The binder covers a mixed surface on an AlpA family transcriptional regulator from Rhodanobacteraceae: an exposed helix face, the loop that follows it and a neighbouring pair of strands, with hydrophobic side chains lying among arginines. The starting design, a minibinder of 81 residues, meets it with its first, second and fourth helices. All structures and outcomes here come from computed models of the complex, and none is measured.

Target sequence: MGHFDIPAAQPIRFLKLPEVLHRLGISRSEFFRRAHTIPNWPLPIRMGLRCVVYSSAEVDAYMQDCVAKRDQQRAA

Starting binder: SEAKAIIKREALIIQAAMTDGDPESAKIVAKGAEKVIRRLEARGLSDPEDRRLLRSFKRLVRAFMANDADEVERIVDEILQ

Predicted starting complex, target first:
Amino acid sequence: MGHFDIPAAQPIRFLKLPEVLHRLGISRSEFFRRAHTIPNWPLPIRMGLRCVVYSSAEVDAYMQDCVAKRDQQRAA
Amino acid sequence: SEAKAIIKREALIIQAAMTDGDPESAKIVAKGAEKVIRRLEARGLSDPEDRRLLRSFKRLVRAFMANDADEVERIVDEILQ
Repeated sequence: MGHFDIPAAQPIRFLKLPEVLHRLGISRSEFFRRAHTIPNWPLPIRMGLRCVVYSSAEVDAYMQDCVAKRDQQRAA
Repeated sequence: SEAKAIIKREALIIQAAMTDGDPESAKIVAKGAEKVIRRLEARGLSDPEDRRLLRSFKRLVRAFMANDADEVERIVDEILQ
């Protein structure tokens, strides 16, 4: 049973908006503005009536993309 | 379809903004939703289901602007099915 070939991924956590804002370092208004303009912006997850969360993996991926873009600009 | 994916994405953003309850964020999301409606109408939707979803999305935006949380939840359910 050697089926653990899938790369170990960080466990995803469901985050409420205040924690997402804290991790990204942006305002609530800026978060929603970016939701309309940035293609890889973290999408809300509907968990039920009036219950919306975000994937920590999507938040982290966006931040990693920002760092990668900075690094590409420095290398260019 | 691309229109369907766009409408579903915007419906989720509206639900998130309604749940958040911040008036400034609500204005931003409403403006964004109106731009999406204008873009889809300008493109023209040939698929009847896409046209039906756009009508539901317009109702969603009106409910959101009226601050009707129960109606927003009902229409989001409708769109995401």

Mutations always refer to the binder. Each trial is made on, and compared with, the current lead, which at first is the starting design.

## Trial 1: Asp20, Ile28, Glu73

The mutations are p.Asp20Leu/p.Ile28Arg/p.Glu73Asp. Asp20, on helix 1, pairs with target Arg28; Ile28, on helix 2, rests against target Ser29, Phe32 and Arg33; and Glu73, on helix 4, pairs with target Arg46. Swap these in and the predicted binding ends up far weaker.

Leu20 cannot keep the salt bridge, the binder's new arginine leaves target Phe32 and sits near the like charge of Arg33, and Asp73 switches to target Arg50. Poorer charge matching probably contributes.

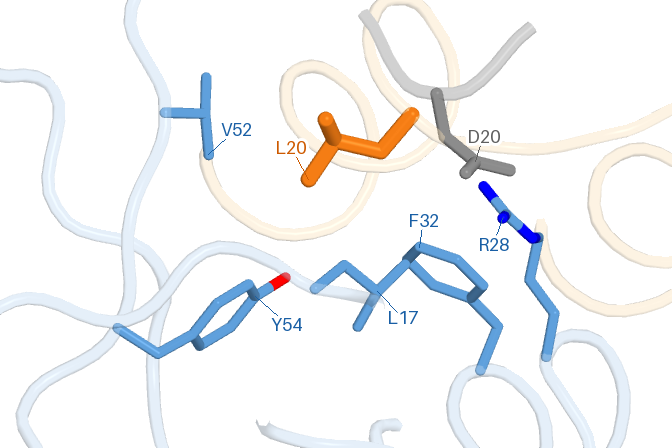
The p.Asp20Leu site, with the old side chain gray, the new one orange, and target residues including Leu17, Arg28 and Phe32 blue. Dashes in these pictures mark polar contacts in a single prediction; the discussion ignores those that don't recur across predictions.

## Trial 2: Ala16, Asp22, Glu73

In p.Ala16Met/p.Asp22Glu/p.Glu73Leu, Ala16 of helix 1 starts against target Phe32 and Pro44, loop residue Asp22 against target Arg28, and Glu73 paired with target Arg46. Modelled binding suffers badly.

Met16 reaches target Val52 and Tyr54 but leaves Pro44, and neighbouring contacts shift, suggesting crowding. Glu22 keeps its contact, while Leu73 gives up the salt bridge, another plausible cost.

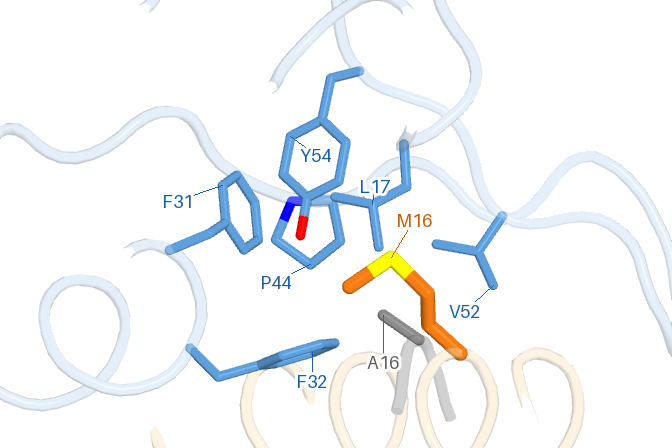
The p.Ala16Met site with target Phe32, Pro44, Val52 and Tyr54.

## Trial 3: Gln15, Ile28, Asp77

Next comes p.Gln15Ala/p.Ile28Val/p.Asp77Ser. Gln15 hydrogen-bonds to target Arg46 and the Gly48 backbone, Ile28 covers target Phe32, and Asp77 forms a salt bridge with target Arg46. The variant is predicted to bind about as well as the current lead, which stays.

Ala15 only grazes the target, Val28 still reaches Phe32, and Ser77 hydrogen-bonds to Arg46. Neither Gln15's hydrogen bonds nor Asp77's charge appears essential.

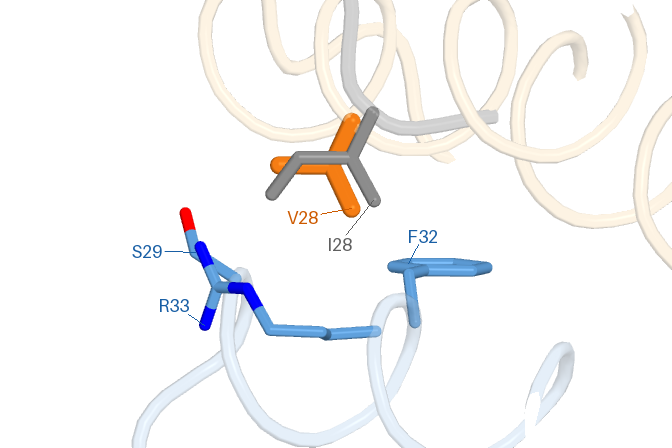
The p.Ile28Val site with target Ser29, Phe32 and Arg33.

## Trial 4: Leu12, Ile13, Gly32

The set p.Leu12Tyr/p.Ile13Val/p.Gly32Ala alters Leu12, which lies on target Pro44, Ile13, on target Ala35 and His36, and Gly32, which grazes that histidine. The variant is likely looser than the current lead, by prediction.

Tyr12 and Val13 keep the same partners and Ala32 settles against His36, but binder Ile28 loses target Phe32 and Gln15 loses its bond to target Gly48. The altered side-chain sizes may shift how the helices sit.

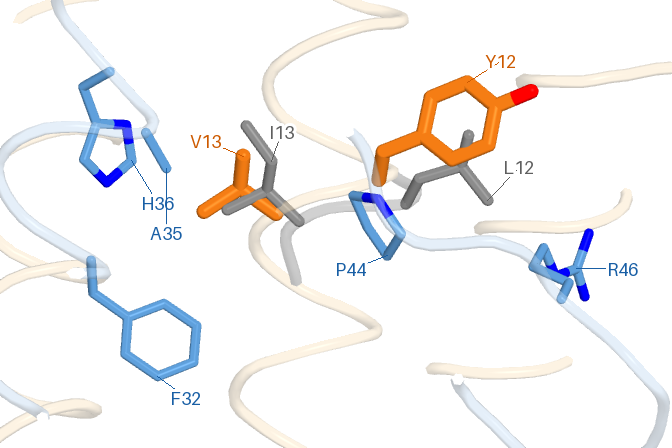
The p.Leu12Tyr/p.Ile13Val sites with target Ala35, His36 and Pro44.

## Trial 5: Ala16, Glu24, Ala33

Before p.Ala16Val/p.Glu24Arg/p.Ala33Ser, Ala16 touches target Phe32 and Pro44, Glu24 hydrogen-bonds to target Ser29, and Ala33 skims target His36. With these mutations, the modelled association deteriorates.

Val16 adds target Val52 and Tyr54, yet binder Gln15 loses its hydrogen bonds, as though the branched side chain props helix 1 away. Arg24 also drops the bond to Ser29, while Ser33 remains marginal.

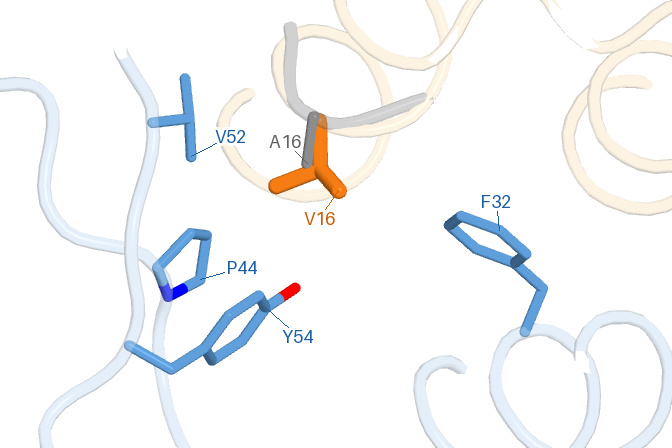
The p.Ala16Val site with target Phe32, Pro44, Val52 and Tyr54.

## Trial 6: Gln15, Ala33

The pair p.Gln15Ala/p.Ala33Thr replaces the glutamine bonded to target Arg46 and Gly48, and the alanine at the edge of target His36. In this variant the predicted bond with the target is stronger, and it becomes the current lead.

Ala15 rests against Arg46, while binder Leu12 gains that arginine and Thr19 gains target Val52. Thr33 hardly engages. A shorter residue 15 may let helix 1 settle closer, although it brought no net gain in trial 3's combination.

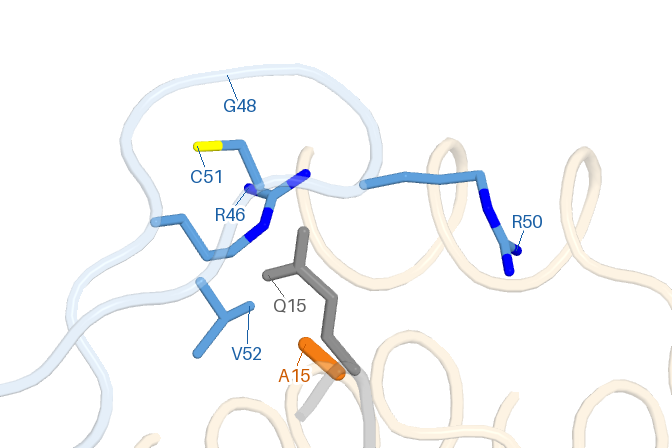
The p.Gln15Ala site with target Arg46, Gly48 and Val52.

## Trial 7: Arg9, Ser25

The mutations are p.Arg9Phe/p.Ser25Val. Arg9, on helix 1, hydrogen-bonds to the backbone of target Ala35 and Ile38 and lies along Leu43; Ser25, on helix 2, touches target Phe32. Make these swaps and the binder is expected to be much weaker.

Both new residues keep the packing, but Phe9 has no side-chain donor. Backbone carbonyls at the end of a helix suit arginine, so losing those bonds is a likely cause.

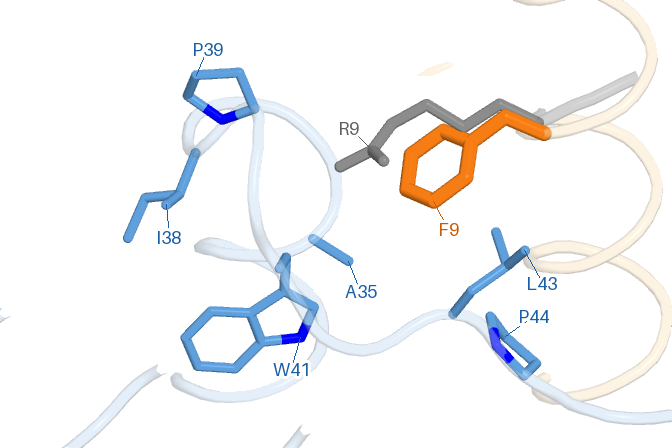
The p.Arg9Phe site with target Ala35, Ile38 and Leu43.

## Trial 8: Arg9, Met18, Leu80

In p.Arg9Leu/p.Met18Asp/p.Leu80Ile, the backbone-bonding Arg9 changes along with Met18, which has no lasting target contact, and Leu80, which brushes target Arg46. Predicted binding falls sharply.

Leu9 retains only target Leu43, and neither Asp18 nor Ile80 engages. The missing backbone bonds are again suspect, though a charge at position 18 could also disturb the binder's fold.

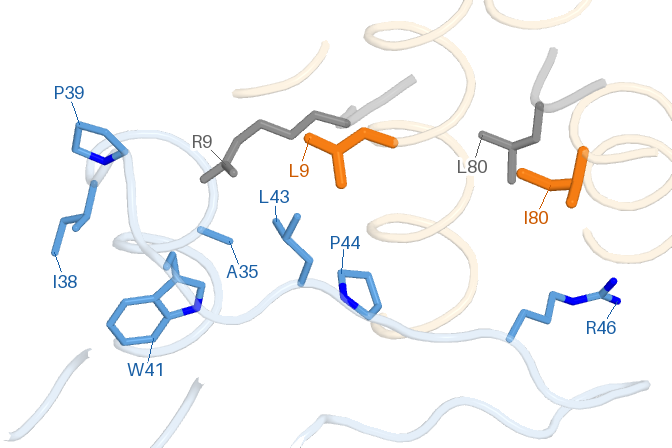
The p.Arg9Leu/p.Leu80Ile sites with target Ala35, Ile38, Leu43 and Arg46.

## Trial 9: Glu10, Ala16, Ile28

Here p.Glu10Arg/p.Ala16Leu/p.Ile28Thr changes Glu10, hydrogen-bonded to target His36, Ala16, on target Pro44, and Ile28, over target Phe32. The combination makes the binder far worse at holding the target in the model.

Arg10 keeps His36 and adds a bond to the Ala35 backbone, and Thr28 still touches Phe32. Leu16 trades Pro44 for target Phe31, Phe32, Val52 and Tyr54 while its neighbours lose contacts, again suggesting too much bulk.

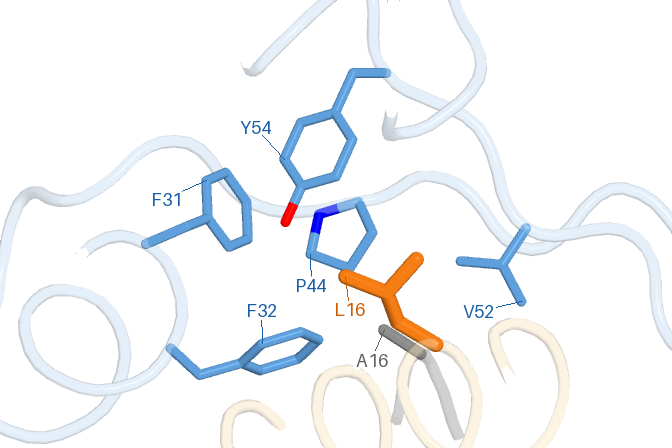
The p.Ala16Leu site with target Phe31, Phe32, Pro44, Val52 and Tyr54.

## Trial 10: Asp22, Ala42, Glu73

The set p.Asp22Glu/p.Ala42Arg/p.Glu73Asp involves Asp22 beside target Arg28, Ala42 off the interface, and Glu73 paired with target Arg46. Computed binding is about on par with the current lead, which is kept.

Asp73 now pairs with both Arg46 and Arg50 of the target, but binder Leu12 and Ala15 lose Arg46, perhaps cancelling the gain. Glu22 keeps its partner and Arg42 finds none.

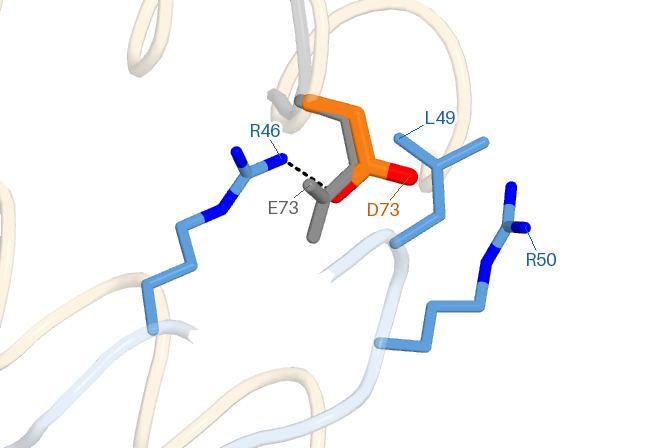
The p.Glu73Asp site with target Arg46, Leu49 and Arg50.

## Trial 11: Ile13, Ala16

The pair p.Ile13Trp/p.Ala16Trp replaces helix 1 residues that touch target Ala35 and His36, and target Pro44, respectively. With it, the predicted association deteriorates severely.

Neither tryptophan can be placed reliably, so their contacts are unknown. Such large rings probably do not fit between the helix and the target.

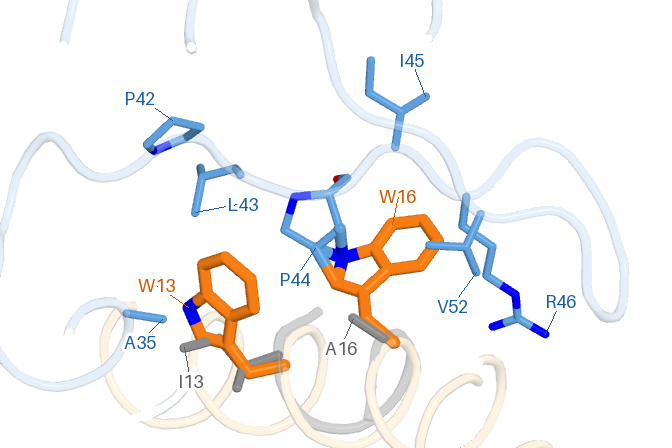
The p.Ile13Trp/p.Ala16Trp sites with target Ala35, Leu43, Pro44 and Val52.

## Trial 12: Arg9, Asp20, Asp77

Before p.Arg9Tyr/p.Asp20Glu/p.Asp77Trp, Arg9 bonds to the target backbone, and Asp20 and Asp77 pair with target Arg28 and Arg46. In this variant the modelled bond is weaker than in the current lead.

Tyr9 keeps the hydrogen bond to target Ala35 but not Ile38, a partial rescue that may limit the damage. The longer Glu20 pairs with target Lys16 instead and leaves Phe32, and Trp77 only skims Arg46.

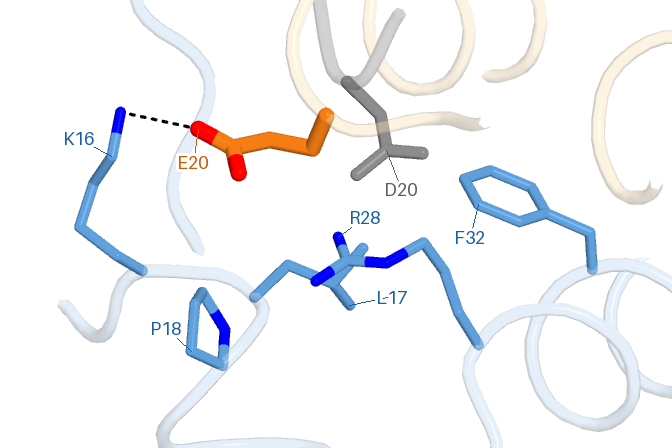
The p.Asp20Glu site with target Lys16, Leu17, Arg28 and Phe32.

## Trial 13: Arg9, Leu12

The mutations p.Arg9Glu/p.Leu12Arg remove the arginine bonded to target Ala35 and Ile38 and the leucine against target Pro44 and Arg46. Swap them in and the predicted binding ends up far weaker.

Glu9 still touches target Leu43, but a carboxylate cannot donate to backbone carbonyls. Arg12 keeps Pro44 and loses Arg46, possibly through repulsion, and binder Glu73 switches from that arginine to target Arg50.

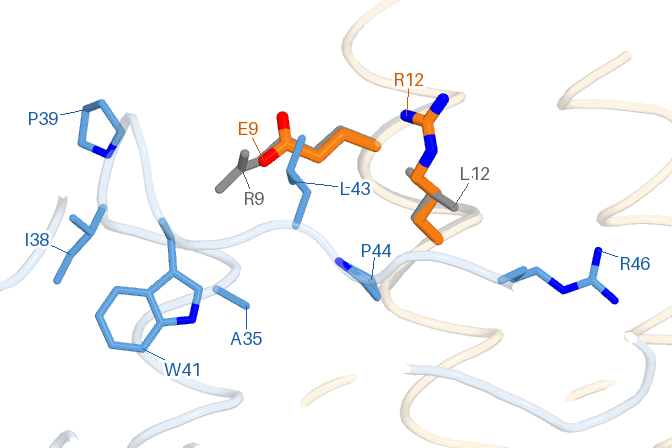
The p.Arg9Glu/p.Leu12Arg sites with target Ala35, Ile38, Pro44 and Arg46.

## Trial 14: Glu10, Ala16, Ala17

In p.Glu10Tyr/p.Ala16Lys/p.Ala17Leu, the original residues contact target His36, Pro44 and Phe32, in that order. Expected binding suffers greatly.

The model is too uncertain to assign the new contacts. Enlarging adjacent alanines, and putting a charge against a hydrophobic patch, plausibly prevents docking.

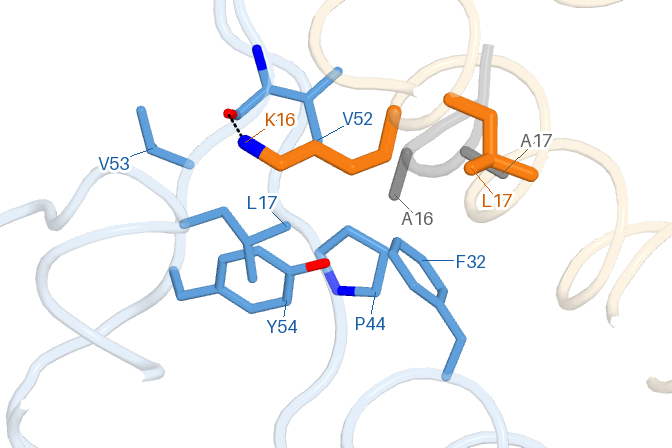
The p.Ala16Lys/p.Ala17Leu sites with target Phe32, Pro44, Val52 and Tyr54.

## Trial 15: Asp22, Glu73, Asp77

Next is p.Asp22Arg/p.Glu73Asp/p.Asp77Thr. Asp22 lies against target Arg28, while Glu73 and Asp77 both pair with target Arg46. The set is predicted to make the binder hold the target better, and it becomes the current lead.

Asp73 pairs with Arg46 and Arg50 and adds a backbone hydrogen bond to Arg46, which Thr77 also hydrogen-bonds. Short polar residues may fit helix 4 to this edge more snugly, though Asp73 gave no net gain in trial 10. Arg22 lies against target Arg28 despite their like charges, so its contacts suggest no obvious benefit.

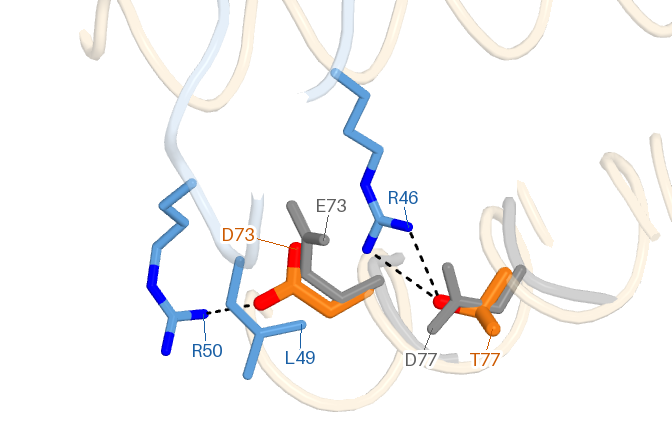
The p.Glu73Asp/p.Asp77Thr sites with target Arg46, Leu49 and Arg50.

## Trial 16: Lys31, Arg43, Leu80

The set p.Lys31Glu/p.Arg43Ala/p.Leu80Gln changes Lys31 and Arg43, both clear of the target, and Leu80, at the fringe of target Arg46. Computed binding is roughly level with the current lead, which stays.

None of the new residues makes a lasting contact, which probably explains the indifference.

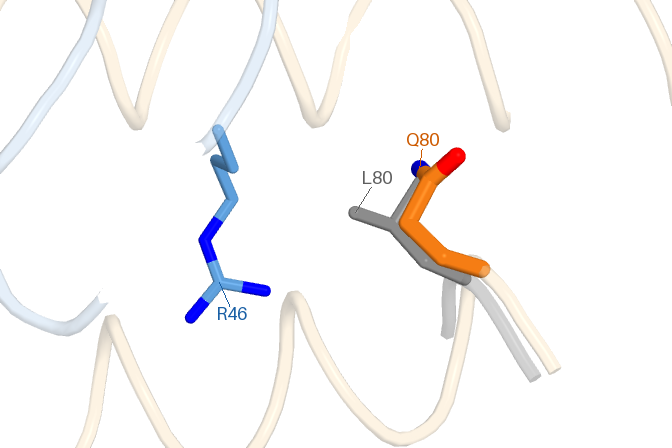
The p.Leu80Gln site with target Arg46.

## Trial 17: Thr19, Asp20

Before p.Thr19Ala/p.Asp20Pro, Thr19 touches target Arg50 and Val52, and Asp20 pairs with target Arg28 while touching Leu17 and Phe32. With these mutations, the modelled association weakens.

Ala19 only grazes Arg28 and Pro20 disengages. Binder residues 13, 16 and 17 gain target Phe32, apparently too little to replace the salt bridge, and proline may also distort the end of helix 1.

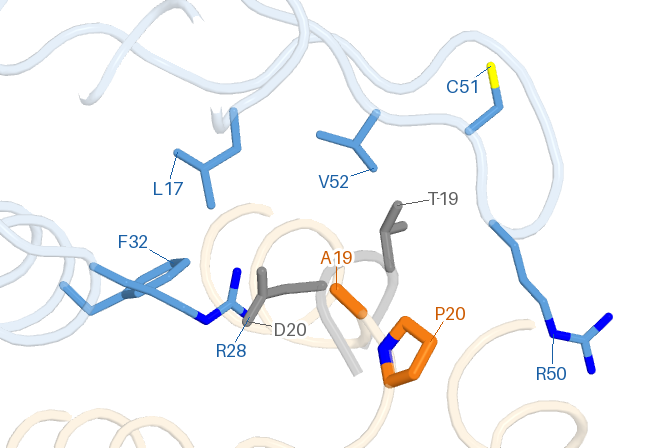
The p.Thr19Ala/p.Asp20Pro sites with target Leu17, Arg28, Arg50 and Val52.

## Trial 18: Glu10, Ala16, Thr19

In p.Glu10Gln/p.Ala16Gly/p.Thr19Ala, Glu10 starts bonded to target His36, Ala16 against target Pro44, and Thr19 against target Arg50 and Val52. This variant's predicted bond is stronger, and it becomes the current lead.

Gln10 keeps His36, Ala19 keeps Val52, and Gly16 only lightly touches the hydrophobic patch, while binder Arg9 gains target Pro39. Less bulk may let helix 1 seat better, consistent with the larger residues tried at 16, but no mutation is isolated here.

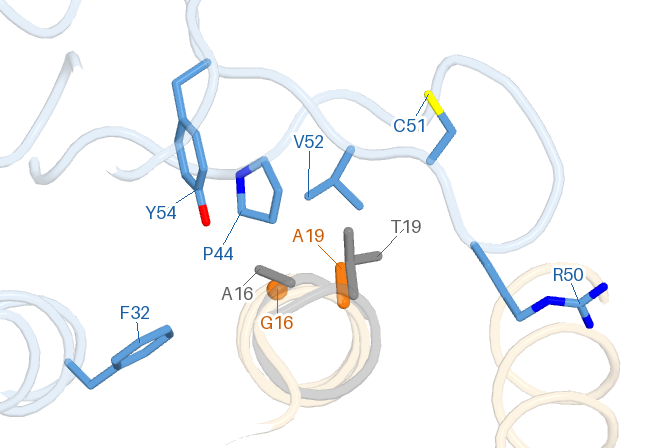
The p.Ala16Gly/p.Thr19Ala sites with target Phe32, Pro44, Val52 and Tyr54.

## Trial 19: Leu12, Ile28, Ala69

The mutations are p.Leu12Ala/p.Ile28Tyr/p.Ala69Ser. Leu12 covers target Leu43 and Pro44, Ile28 covers target Ser29, Phe32 and Arg33, and Ala69 touches target Arg50. Swap these in and the binder is expected to be far weaker.

Tyr28 and Ser69 gain hydrogen bonds to Arg33 and Arg50, but Tyr28 leaves Phe32 and Ala12 leaves Leu43. Exposed hydrogen bonds seem a poor exchange for hydrophobic packing.

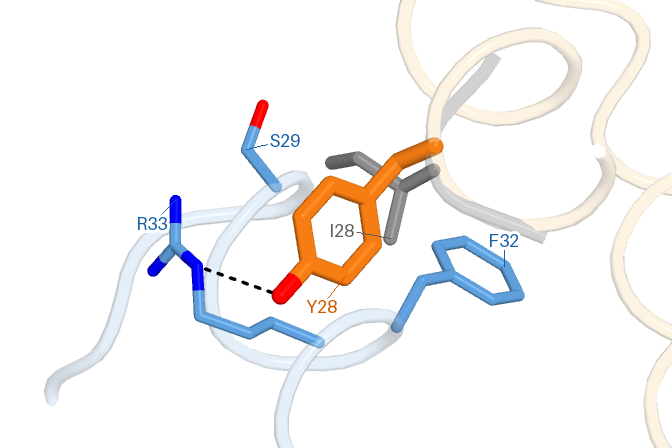
The p.Ile28Tyr site with target Ser29, Phe32 and Arg33.

## The resulting design

The best design is that of trial 18, which carries p.Glu10Gln/p.Gln15Ala/p.Ala16Gly/p.Thr19Ala/p.Asp22Arg/p.Ala33Thr/p.Glu73Asp/p.Asp77Thr. It is predicted to bind far better than the start, with a confidently modelled interface.

Final binder: SEAKAIIKRQALIIAGAMADGRPESAKIVAKGTEKVIRRLEARGLSDPEDRRLLRSFKRLVRAFMANDADEVDRIVTEILQ

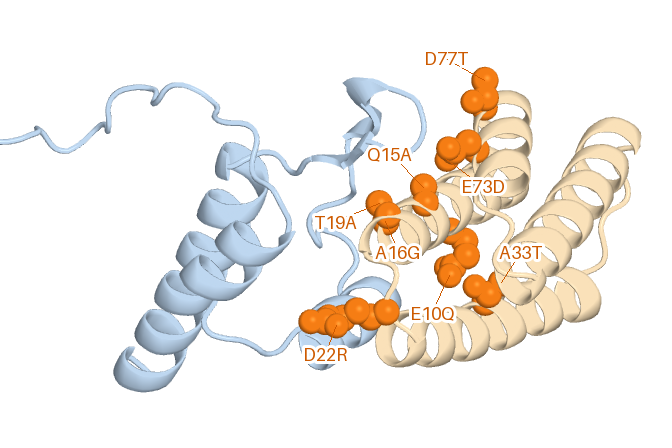
The whole final complex, with the target pale blue, the binder pale orange and side chains that differ from the start as orange spheres.

## What the target wants

Because mutations came in groups, the preferences at single positions are inferences. The predictions favor arginine at binder position 9, donating to the backbone of target Ala35, Ile38 and Pro39, and aspartate at 20, pairing with target Arg28. Every variant replacing either fares worse.

They also favor medium aliphatic side chains around the target's hydrophobic patch: Leu12 on Leu43 and Pro44, Ile13 on Ala35 and Leu43, and isoleucine, or perhaps valine, at 28 on Phe32. Binder positions 15, 16, 17 and 19 do best with small residues, especially 16, where every variant with more than alanine loses despite often touching more of the target.

At the edges, the models favor a hydrogen-bonding residue at 10 for target His36, and short polar residues on helix 4. There Asp73 and Thr77 engage target Arg46, and Asp70 ends up pairing with target Arg50. The changes to avoid, by these predictions, are added bulk in the middle of helix 1, loss of the Arg9 or Asp20 interactions, and polar contacts gained at the expense of covering target Phe32.